Client: The target is an XRE family transcriptional regulator from Conexibacter.

Target sequence: MEHGVITITTADRLAFGRAVRELRGRRGMSLSELGRATLVHEGYLGAVERAEVEPTLRTMVRVAGGLGVPLSVLVERYETRRRAADGGGRDGGA

Starting minibinder: MTKEQGERVVFRVFDLLGNDIRELAADGGATEEDAEELLELFRIVAAYAEELIRENPDDPELRRRVRRRLRALRRQTEEAVALVRRRRAA

Consultant: All structures and effects here come from computation, with nothing measured by experiment.

Client: What happens with aspartate in place of Arg8 and methionine in place of Leu16, in the binder's first helix?

Consultant: The design is a far poorer predicted binder. Asp8 loses arginine's salt bridge to target Glu79 and puts a negative charge near it. Met16 keeps leucine's contact with target Met60 and adds Pro55, Thr56 and Leu57, but binder Tyr48 lets go of target Leu71. Either mutation could be responsible.

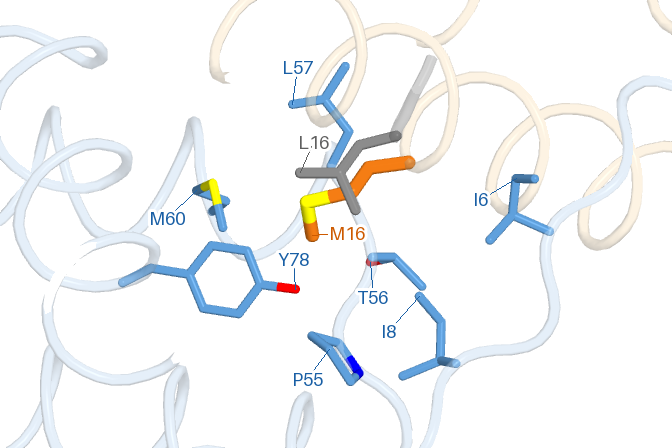
Methionine (orange) in place of binder Leu16 (gray), with target residues in blue, including Pro55, Thr56, Leu57 and Met60. Each close-up shows one of several predicted models, with close polar atoms joined by dashes; only those that persist from model to model count as bonds in the text.

Client: And lysine in place of Arg12, in the same helix?

Consultant: Predicted binding is about the same, so the start remains the running best. Lysine keeps the salt bridge to target Asp12 and the packing against Val75 and Tyr78, while dropping the contact with target Glu79. Either long, positive side chain seems to serve.

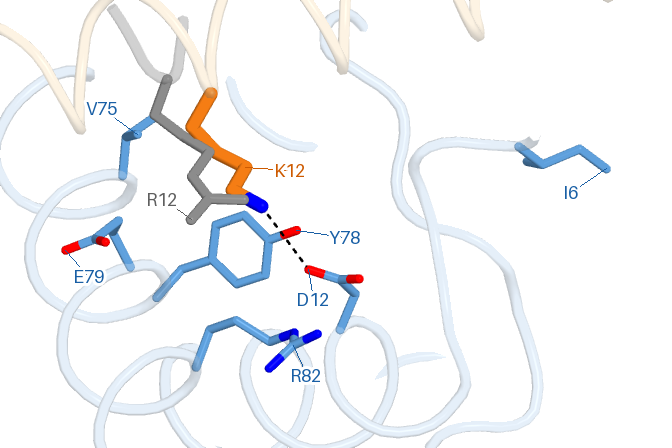
Lysine in place of binder Arg12, with target Asp12, Val75, Tyr78 and Glu79.

Client: What about methionine in place of Leu17 and isoleucine in place of Val45, in the binder's first and second helices?

Consultant: The calculation has no real preference, and neither is kept. Methionine rests against target Leu57 as leucine does, while position 45 only grazes it either way. Both swaps preserve hydrophobic character, though binder Ile44 loses target Val61.

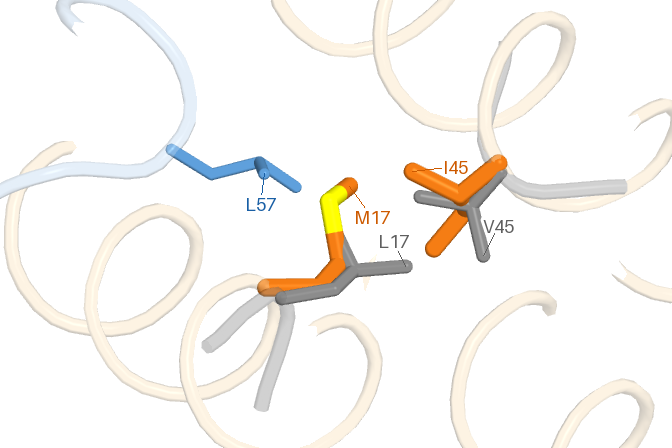
Methionine and isoleucine in place of binder Leu17 and Val45, with target Leu57.

Client: How does aspartate in place of Glu37 fare, in the second helix?

Consultant: It is about as likely to bind, by the model, so Glu37 stays. The shorter side chain gives up salt bridges to target Arg58 and Arg62. Binder Asp34 gains one to that same Arg58, which may compensate.

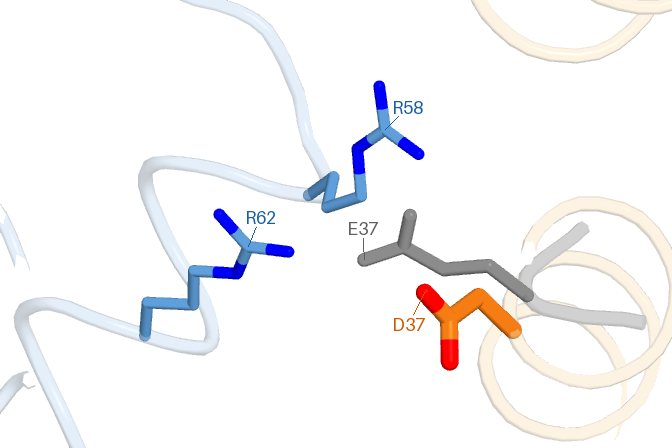
Aspartate in place of binder Glu37, with target Arg58 and Arg62.

Client: Suppose the binder's first helix has tyrosine in place of Arg12 and phenylalanine in place of Asp20.

Consultant: That is strongly disfavored by the calculation. No reliable bound arrangement emerges, so the new contacts are unknown. The mutations remove the charge that pairs with target Asp12 and the carboxylate that hydrogen-bonds to the backbone of target Leu57 and Arg58. Either loss could matter, as could the rings' bulk.

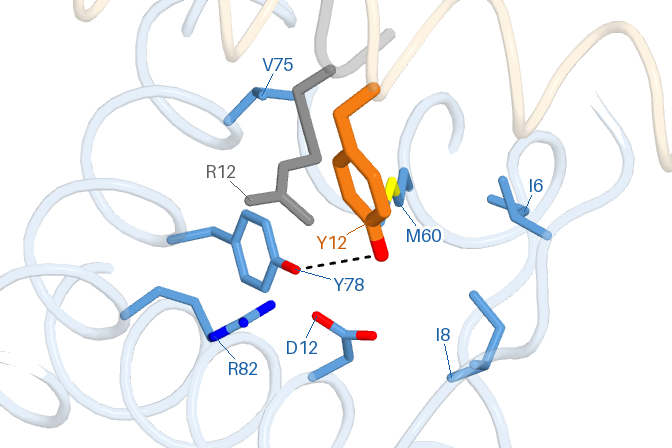
Tyrosine in place of binder Arg12, with target Asp12, Val75 and Tyr78.

Client: What does glutamine in place of binder Leu16 do?

Consultant: It is predicted to weaken binding greatly. Leucine lies against target Met60, whereas with glutamine the model cannot place the binder with confidence. A polar amide probably suits this hydrophobic spot poorly.

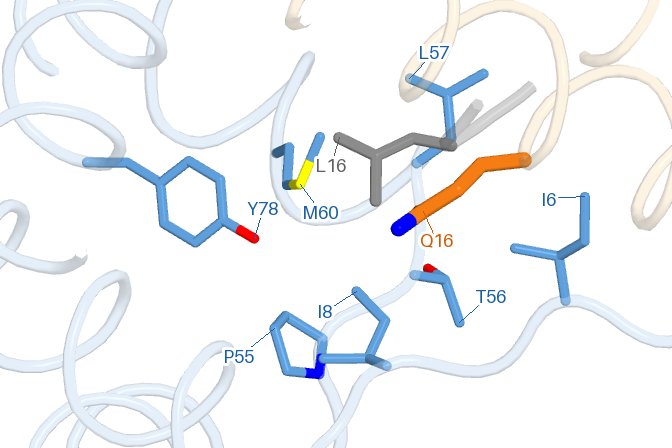
Glutamine in place of binder Leu16, with target Ile6, Leu57 and Met60.

Client: And leucine in place of Val13 with glycine in place of Arg22, both in the binder's first helix?

Consultant: This design is a better predicted binder and becomes the running best, with both mutations carried forward. Position 13 trades target Leu57 and Val75 for Leu71. Glycine loses arginine's contact with target Val5, and binder Arg8 loses its salt bridge to target Glu79. The longer leucine may fit the hydrophobic surface better, but neither mutation can be credited alone.

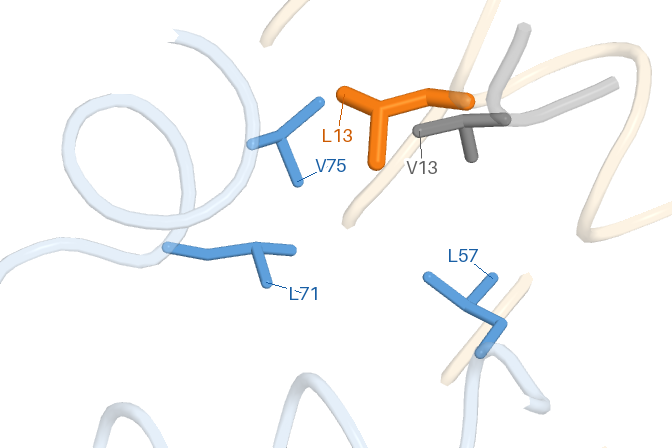
Leucine in place of binder Val13, with target Leu57, Leu71 and Val75.

Client: What about glutamate in place of Asn19 and isoleucine in place of Leu41, in the binder's first and second helices?

Consultant: By the model, the design is far less likely to bind than the running best. Asn19 touches target Val5 and hydrogen-bonds to the backbone of Ile6; glutamate, whose charged side chain cannot donate a hydrogen bond, holds neither. Ile41 keeps target Leu57 and Arg58 but loses Val61. Both losses may contribute.

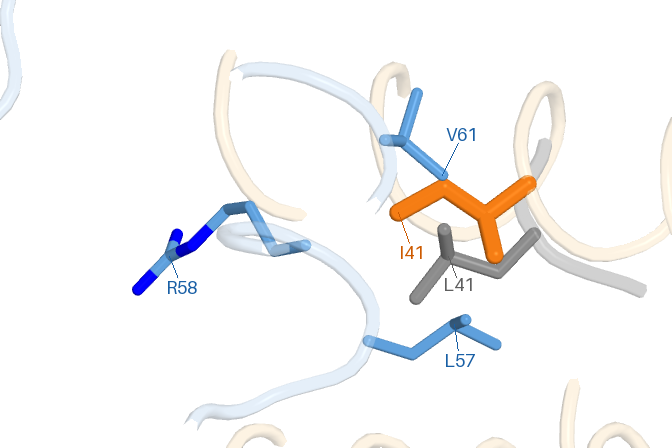
Isoleucine in place of binder Leu41, with target Leu57, Arg58 and Val61.

Client: How does the binder do with tyrosine in place of Arg8 and tryptophan in place of Glu37?

Consultant: The calculation heavily disfavors it. Position 8 moves from target Arg83 to Glu79, and Trp37 still touches target Arg58 but cannot form glutamate's salt bridge to Arg62. Binder Asn19 also loses target Val5 and Ile6. Since aspartate is tolerated at 37, that lost bridge alone is an unlikely explanation; the bulky rings may disturb the wider fit.

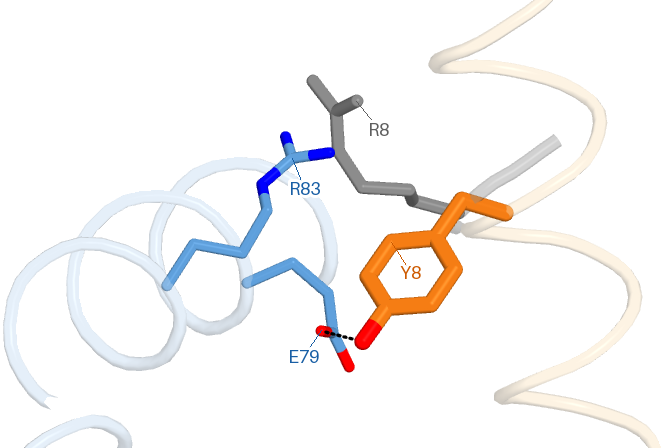
Tyrosine in place of binder Arg8, with target Glu79 and Arg83.

Client: And glutamate in place of binder Asp20?

Consultant: That is predicted to strengthen binding, and it joins the running best. Glutamate keeps the packing against target Leu57 and the hydrogen bonds to the backbone of Leu57 and Arg58, and adds a salt bridge to Arg58. Its extra carbon plausibly supplies the reach, outweighing a lost hydrogen bond from binder Tyr48 to the backbone of target Ser72.

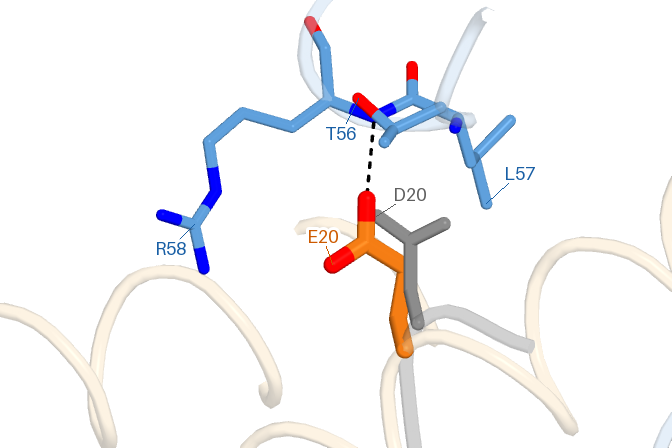
Glutamate in place of binder Asp20, with target Thr56, Leu57 and Arg58.

Client: What of glutamine in place of Met1, in the binder's opening loop?

Consultant: Predicted binding hardly moves, and Met1 stays. Methionine touches target Ser72 and Glu76 while glutamine finds no lasting partner, suggesting that those contacts add little.

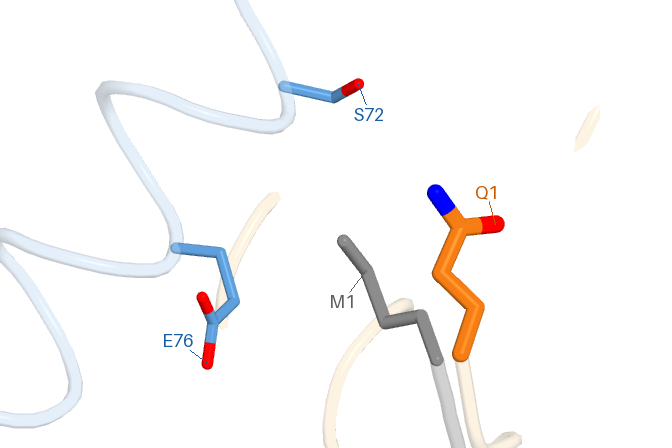
Glutamine in place of binder Met1, with target Ser72 and Glu76.

Client: And tryptophan in place of Val9, in the first helix?

Consultant: That makes a much poorer predicted binder. Valine sits against target Ser72, Val75 and Glu76. Tryptophan meets target Met60, Val75 and Tyr78, and the whole binder shifts. The ring is probably too large for valine's space.

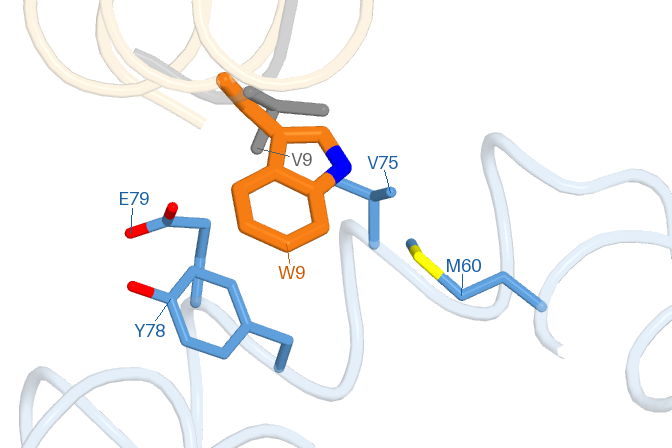
Tryptophan in place of binder Val9, with the old binder overlaid on the new pose beside target Met60, Val75 and Tyr78.

Client: What about glutamine in place of the binder's own Glu79, in its third helix?

Consultant: It is neither favored nor disfavored by the calculation, and is not kept. Neither side chain holds a stable contact with the target, so the charge seems unimportant.

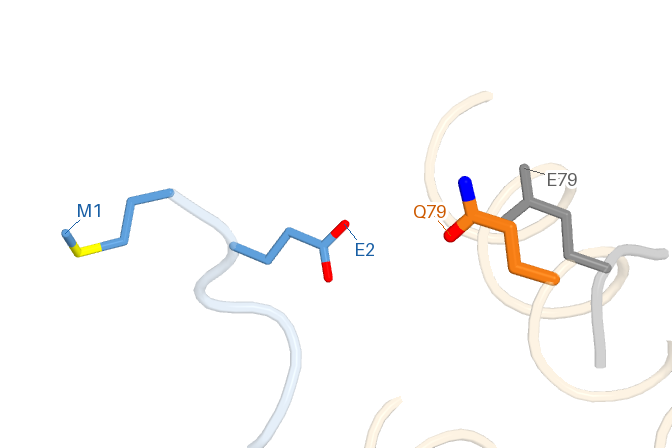
Glutamine in place of binder Glu79, with target Met1 and Glu2.

Client: And serine in place of that Glu79?

Consultant: The model finds it about as likely to bind, leaving the running best unchanged. The smaller serine also makes no persistent contact, consistent with a position outside the interface.

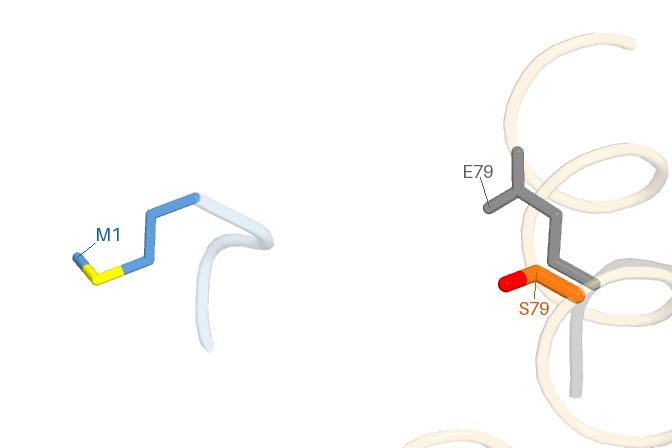
Serine in place of binder Glu79, with target Met1.

Client: Suppose the binder has lysine in place of Arg12 and, in its third helix, methionine in place of Gln76.

Consultant: Predicted binding is much the same, and neither is adopted. Lysine retains target Asp12, Val75 and Tyr78 but lacks the salt bridge that arginine now makes to target Glu79. Methionine loses glutamine's contact with target His3. Both interactions appear dispensable.

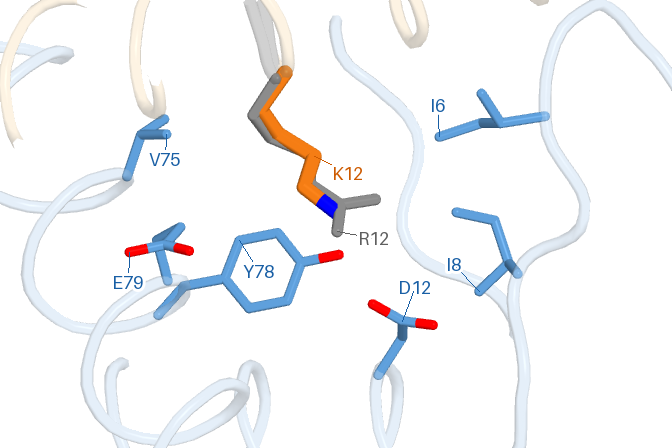
Lysine in place of binder Arg12, with target Asp12, Val75, Tyr78 and Glu79.

Client: What does asparagine in place of binder Gln76 do?

Consultant: It gives a comparable predicted binder, so Gln76 stays. The shorter amide still touches target His3 and adds a hydrogen bond to it. The contacts do not explain why that brings no gain.

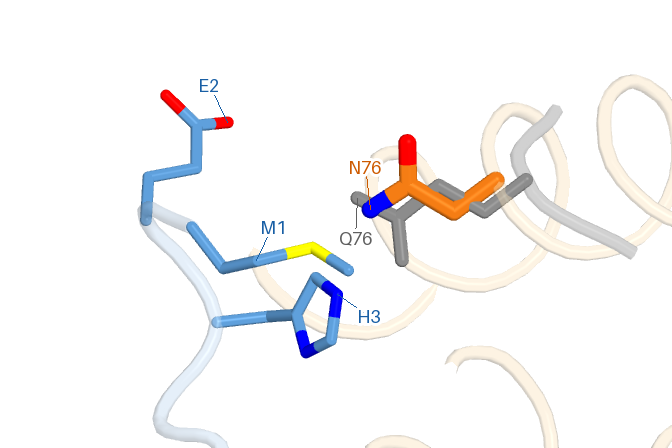
Asparagine in place of binder Gln76, with target Met1, Glu2 and His3.

Client: Which design is best overall?

Consultant: The one with leucine in place of Val13, glycine in place of Arg22 and glutamate in place of Asp20. It is a far better predicted binder than the start, and its interface is modelled with confidence.

Its sequence: MTKEQGERVVFRLFDLLGNEIGELAADGGATEEDAEELLELFRIVAAYAEELIRENPDDPELRRRVRRRLRALRRQTEEAVALVRRRRAA

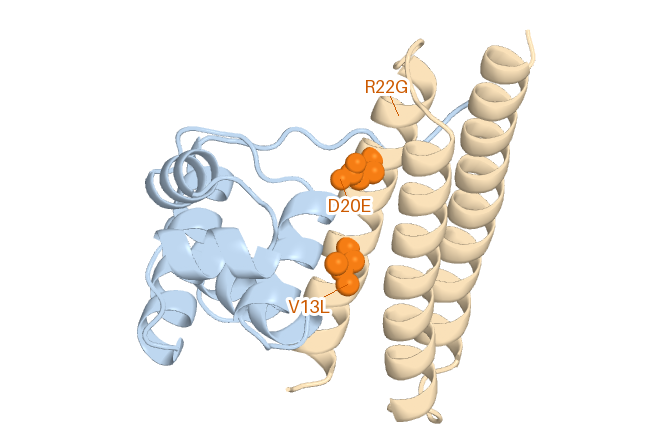
The whole final complex, with the target pale blue, the binder pale orange and side chains that differ from the start as orange spheres.

Client: So what does this target want from a binder?

Consultant: The predictions favor two helices laying hydrophobic side chains over target Leu57, Met60, Val61, Leu71 and Val75. On the binder, that means a compact valine at 9, leucines at 13, 16, 17 and 41, and Ile44 and Tyr48 alongside. Around these, they favor arginine or lysine at 12 for target Asp12, and glutamate at 20 to reach both the backbone and the charge of target Arg58. Less certainly, they favor Asn19 for the backbone of target Ile6, and an acid near 37 facing target Arg58 and Arg62. Binder positions 1, 76 and 79 look tolerant.

The predictions argue against great bulk at 9 or a polar side chain at 16. Aromatic rings at 8, 12, 20 and 37, acids at 8 and 19, methionine at 16 and isoleucine at 41 also call for caution, though each is disfavored only as part of a pair.